# Designing a minibinder against a STAS domain

The target is a STAS domain-containing protein from the Bacteroidota/Chlorobiota group: MMVSHQNAKAASIQLGTNVLGGADAVEFSTLVRELGDKGVTTLVIDMSNVQIMNSSGLGMLVASLSTMRKFGGTVKFAAVPEKVQTLLTMTHLNSVFQMYPTTQEALDSQ

The starting binder has 65 residues: SSASEEEAIEIRFDILFFLARAIGDEKAARYVRSQRRRRDDLDEGDRKDLRRLLRVLVKRFAEQQ

The site is largely helical. The binder's first helix lies across target S55, S56, L58, G59, M90, T91 and L93, while its third helix meets target V62, L65, R69, T91, H92 and V96. All structures here are models, and every effect on binding comes from calculation rather than experiment. Mutations are always in the binder, and each variant is built on and compared with the running best.

## The third helix and target H92

With R51E, predicted affinity increases. Binder R51 has no stable partner on the target, whereas glutamate hydrogen-bonds to target H92. A carboxylate can accept a hydrogen bond from the histidine ring, which plausibly explains the gain. This variant becomes the running best.

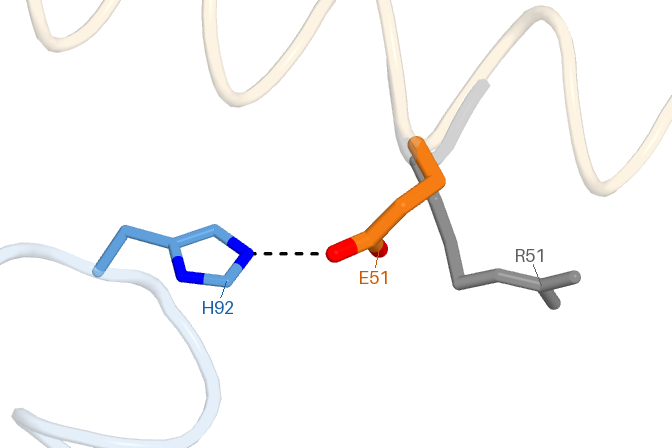
Binder R51E beside target H92, with the old side chain in gray, the new one in orange and the target in blue. These views use one predicted model apiece and draw its polar contacts as dashes; the text follows the consensus of the predictions, so the two can differ.

The combination L54A, F61L and A62F is predicted to be very harmful. In the running best, L54 rests against target T91 and H92, F61 covers target V62, L65 and V96, and A62 makes a backbone hydrogen bond to target R69. The variant cannot be placed reliably, so its contacts are unknown. Shrinking two hydrophobic side chains may cost too much buried surface, and it is dropped.

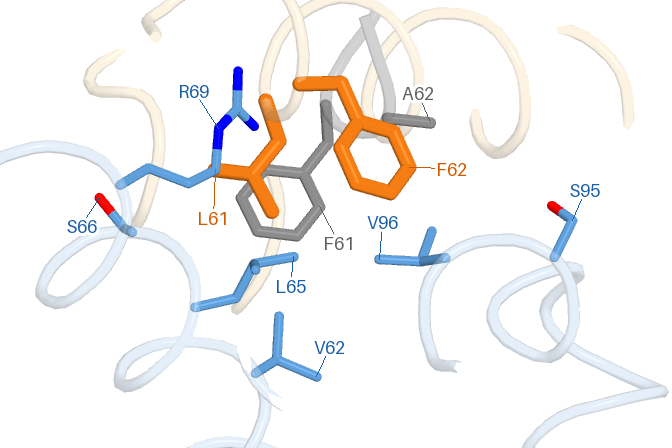
Binder F61L and A62F with target V62, L65, S66, R69, S95 and V96.

For A8L, L54A and R55I, predicted affinity decreases sharply. L8 makes fuller contact with target M90 than alanine does, but binder I11 loses that methionine. I55 stays against target H92, while A54 leaves target T91 and only grazes H92. The lost bulk at position 54 is a reasonable suspect, though it is not tested alone. None of these is kept.

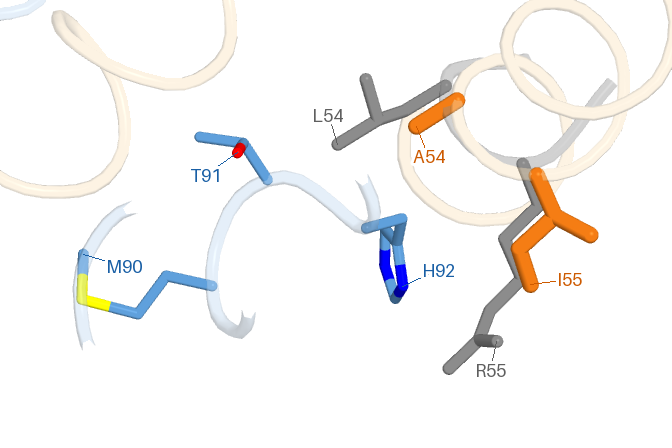
Binder L54A and R55I near target M90, T91 and H92.

Together, L54Y, R55E and A62E are predicted to be very harmful. They replace both L54 and R55, which lean on target H92, and add an acid where A62 meets target R69. No dependable model of the complex emerges, so the responsible change cannot be identified. The running best still carries only R51E.

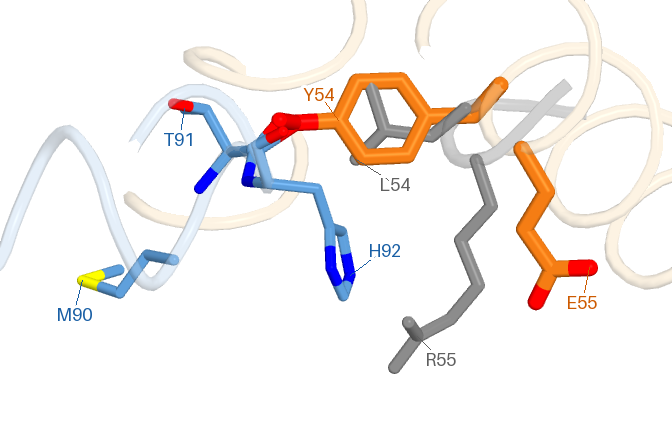
Binder L54Y and R55E near target M90, T91 and H92.

## The N-terminus and target M90

Pairing A3Y with L16A is predicted to be helpful. A3 has no steady contact, but tyrosine reaches target T86, L87 and M90, a mostly nonpolar patch suited to a broad ring. Position 16 stays off the target either way. Elsewhere, binder R12 gains a hydrogen bond to the backbone of target M90, I15 reaches target S55 and L19 reaches target L93. The tyrosine looks the likelier cause, but L16A could also adjust the helix. Both mutations are carried forward.

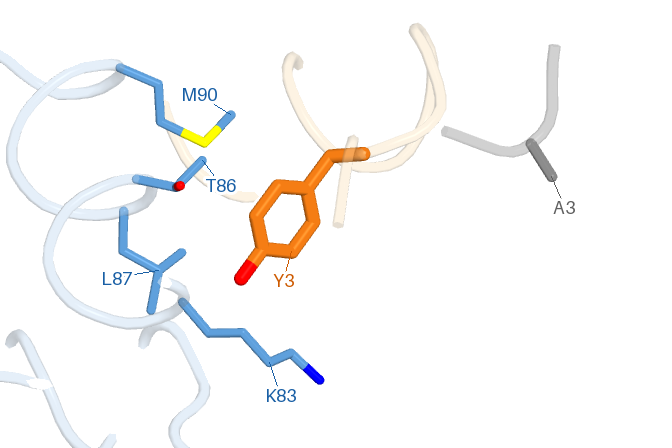
Binder A3Y with target K83, T86, L87 and M90, the old binder laid onto the new pose.

## The central patch and the edge at target R69

When R12Y, F61V and Q64V are combined, predicted affinity decreases greatly. Y12 keeps the bond to target M90's backbone and also lies against that residue. V64 engages target R69, although binder A62 and Q65 let go of it. V61 retains target V96 and its backbone bond to R69 but no longer reaches target V62 or L65, suggesting that valine is too short here. The variant is discarded.

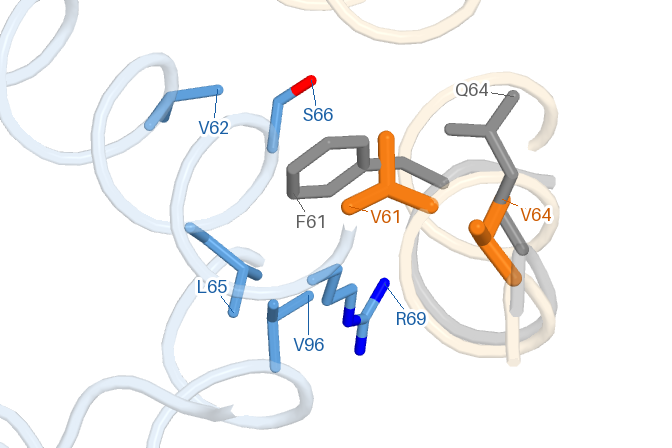
Binder F61V and Q64V with target V62, L65, S66, R69 and V96.

On its own, I15L is predicted to be harmful. Leucine touches the same target residues as isoleucine: S55, L58, T91 and L93. Around it, however, binder L19 loses target L93, F61 loses target L65, and F18 shifts from target S56 to V62, while Q65 gains contacts. The two side chains differ only in branching, so this central position appears sensitive to shape. I15 stays.

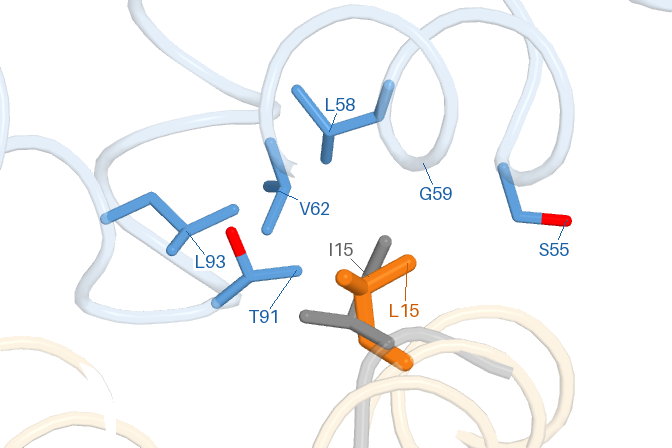
Binder I15L among target S55, L58, G59, V62, T91 and L93.

The pair S2G and F18V is predicted to be harmless, with no clear gain. Position 2 has no steady contact before or after. V18 keeps target G59 and exchanges target S56 for V62, while binder I15 loses target S55. A smaller hydrophobic side chain apparently serves here, but the running best is unchanged.

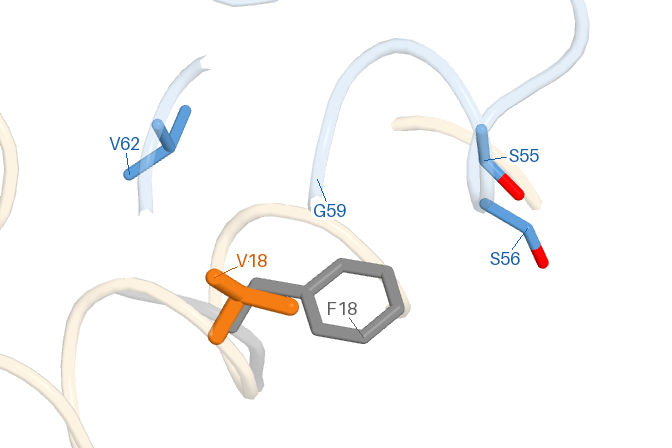
Binder F18V with target S55, S56, G59 and V62.

Q65N leaves predicted affinity about the same. The shorter amide still touches target R69, adds target L65 and makes a backbone hydrogen bond to R69. Binder F61 and A62 lose their own bonds to that arginine, so gains and losses may cancel. Q65 is retained.

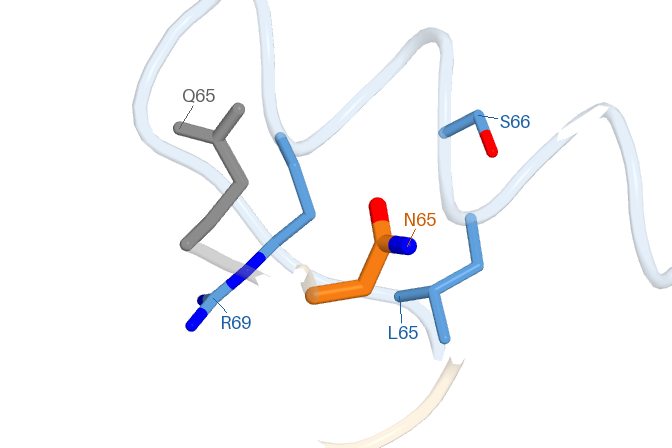
Binder Q65N with target L65, S66 and R69, the old binder laid onto the new pose.

With R12L and F18E, predicted affinity decreases steeply. Leucine cannot donate arginine's hydrogen bond to the backbone of target M90 and only brushes that residue; binder Y3 also loses target L87. E18 sits against target G59 and V62, just where valine is tolerated, but brings a charge to a surface with nothing to balance it. Either change could be costly, and neither is kept.

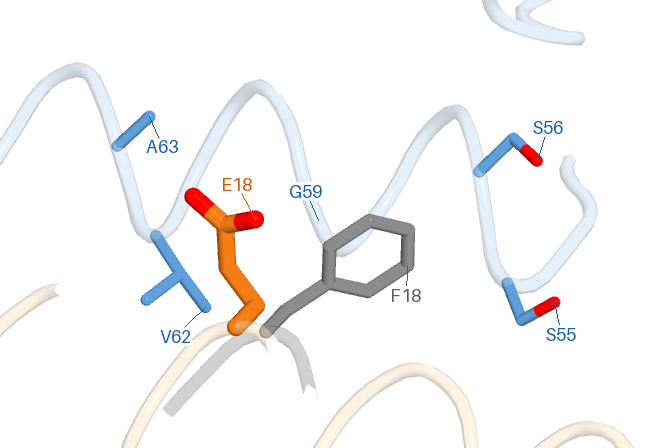
Binder F18E with target S55, S56, G59, V62 and A63.

## The flanks of the hydrophobic surface

The set L19K, A22I and L54Q is predicted to be very harmful. In the running best, L19 touches target L93, A22 skims target V62 and S66, and L54 lies against target T91 and H92. The variant's position on the target is uncertain. Making two hydrophobic contact residues polar is a plausible cause, and the set is rejected.

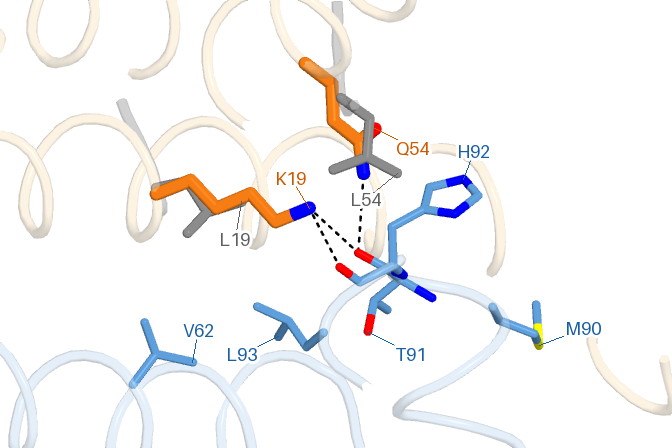
Binder L19K and L54Q near target V62, M90, T91, H92 and L93.

For Y3F with F61D, predicted affinity decreases drastically. Again the model gives no trustworthy arrangement. Y3F removes only a hydroxyl from the ring covering target T86, L87 and M90, whereas F61D swaps the ring over target V62, L65 and V96 for a small acid. Chemistry points to F61D, without isolating it. Both original rings stay.

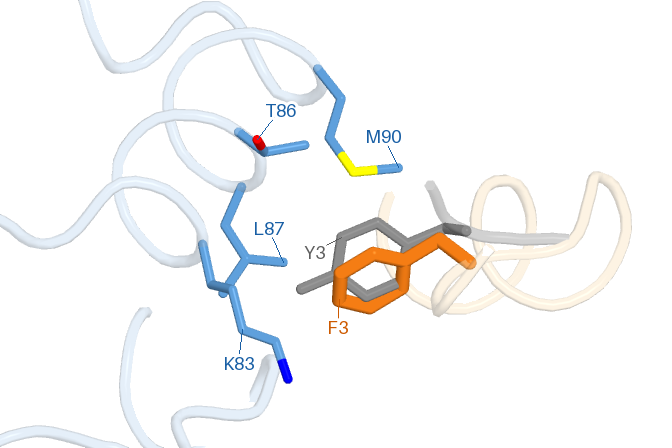
Binder Y3F with target K83, T86, L87 and M90, the variant laid onto the earlier design's pose.

A62K and Q64E together are predicted to be neutral. K62 gives up alanine's backbone bond to target R69 and lies along target S95 and V96. E64 loses glutamine's faint contact with R69 and forms no steady salt bridge, despite the opposite charges. This edge seems to accept some long polar side chains without rewarding them, and the pair is not adopted.

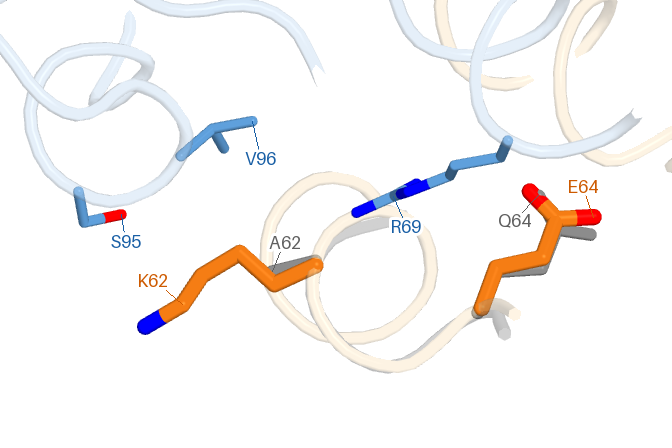
Binder A62K and Q64E near target R69, S95 and V96.

## The second helix

After E26P, predicted affinity is essentially unchanged. Neither residue makes steady contact with the target. Proline often disrupts helices, but the model shows no clear cost at this spot in the second helix. E26 remains.

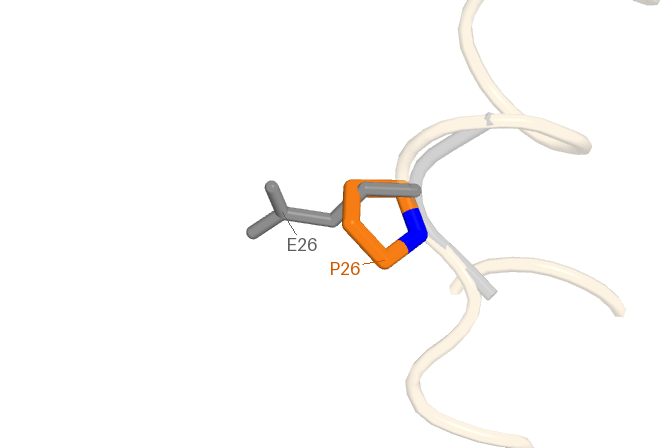
Binder E26P, with no target residue close enough to be drawn.

## Polar and aromatic contacts across the site

Combining E51R, R55W and Q64N is predicted to be harmful. Restoring arginine at 51 removes the hydrogen bond to target H92 and leaves only a glancing contact. W55 touches H92 as arginine does, N64 adds a backbone bond to target R69, and binder L19 loses target L93. Since R51E alone is favorable, its reversal probably explains at least part of the decline. E51 stays.

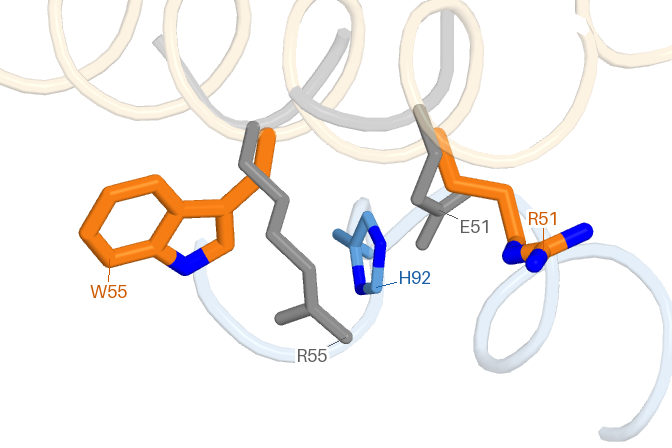
Binder R55W and E51R beside target H92.

With Y3R, D14E and F61Y, predicted affinity decreases. R3 abandons the patch at target T86, L87 and M90. E14 preserves aspartate's hydrogen bond to target S55. Y61 keeps phenylalanine's hydrophobic partners and hydrogen-bonds to target S66 and the backbone of target V62, although the bonds from binder positions 61 and 62 to target R69 disappear. Losing the ring at position 3 is the most evident explanation, and the variant is set aside.

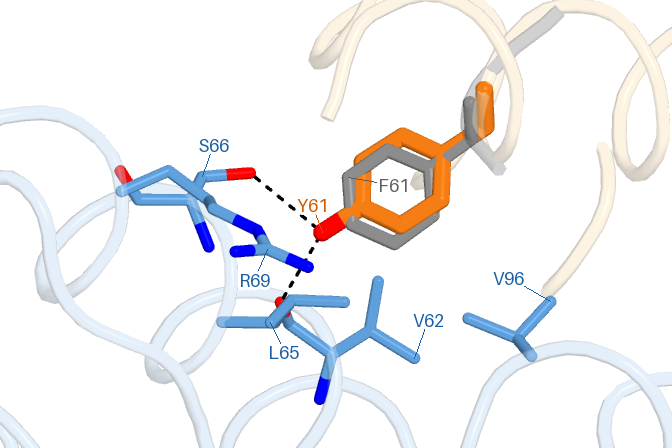
Binder F61Y with target V62, L65, S66, R69 and V96.

The trio I11H, L54Y and V58L is predicted to make little difference. H11 keeps isoleucine's contacts with target L87 and M90 and hydrogen-bonds to target S55, while binder D14 loses its bond to that serine. Y54 leaves target H92 but stays on target T91 and bonds to its backbone; binder L58 still touches H92. Tyrosine can therefore be accommodated at 54, so the earlier loss with L54Y may reflect its companion mutations or the different background. The running best stands.

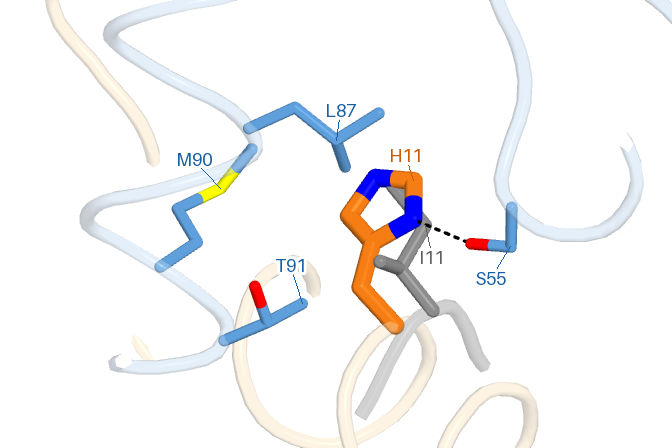
Binder I11H with target S55, L87, M90 and T91.

For I9L, F17L and A22Q, predicted affinity increases. Positions 9 and 17 have no steady target contact before or after, and Q22 only skims target A63 and S66, much as alanine skims V62 and S66. The changes lie elsewhere: binder S1 reaches target K83, F18 moves from target S56 to V62, and binder V58 takes over target L93 from I15 and L19. The mutated residues' own contacts do not explain the gain, though a small shift in how the helices sit might. All three are carried forward.

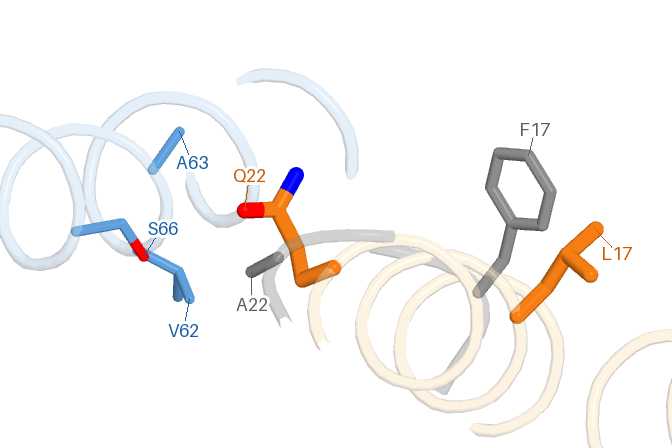
Binder A22Q and F17L near target V62, A63 and S66.

## The complete interface

That variant is the best overall. It carries A3Y, I9L, L16A, F17L, A22Q and R51E, its interface is modelled with confidence, and its predicted affinity is far above that of the start.

Its sequence is: SSYSEEEALEIRFDIALFLARQIGDEKAARYVRSQRRRRDDLDEGDRKDLERLLRVLVKRFAEQQ

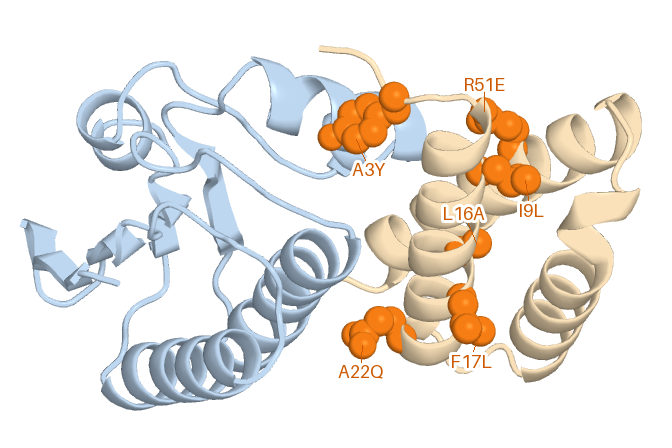
The whole final complex, with the target in pale blue, the binder in pale orange and side chains that differ from the start as orange spheres.

The predictions favor a hydrophobic center with well-placed polar partners around it. On the binder's first helix, I11 covers target L87 and M90, and I15 fits against target S55, L58 and T91, where isoleucine is preferred to leucine. Position 18, over target G59, V62 and A63, appears to need a nonpolar side chain, though not necessarily a ring. R12 bonds to the backbone of target M90 and D14 to target S55. Near the N-terminus, an aromatic residue at 3 seems to extend the interface over target K83, T86 and M90.

On the third helix, the clearest predicted preference is glutamate at 51, bonding to target H92. Binder L54, R55 and V58 surround that histidine, and position 54 seems to need a large, mostly nonpolar side chain. Phenylalanine remains the favored choice at 61, though in the final model it touches only target V62.

The predictions argue against charge at binder positions 18 and 61, small side chains at 54 and 61, and replacing Y3 with arginine, although these warnings all come from combined mutations. Rearranging contacts around target R69 brings no predicted gain.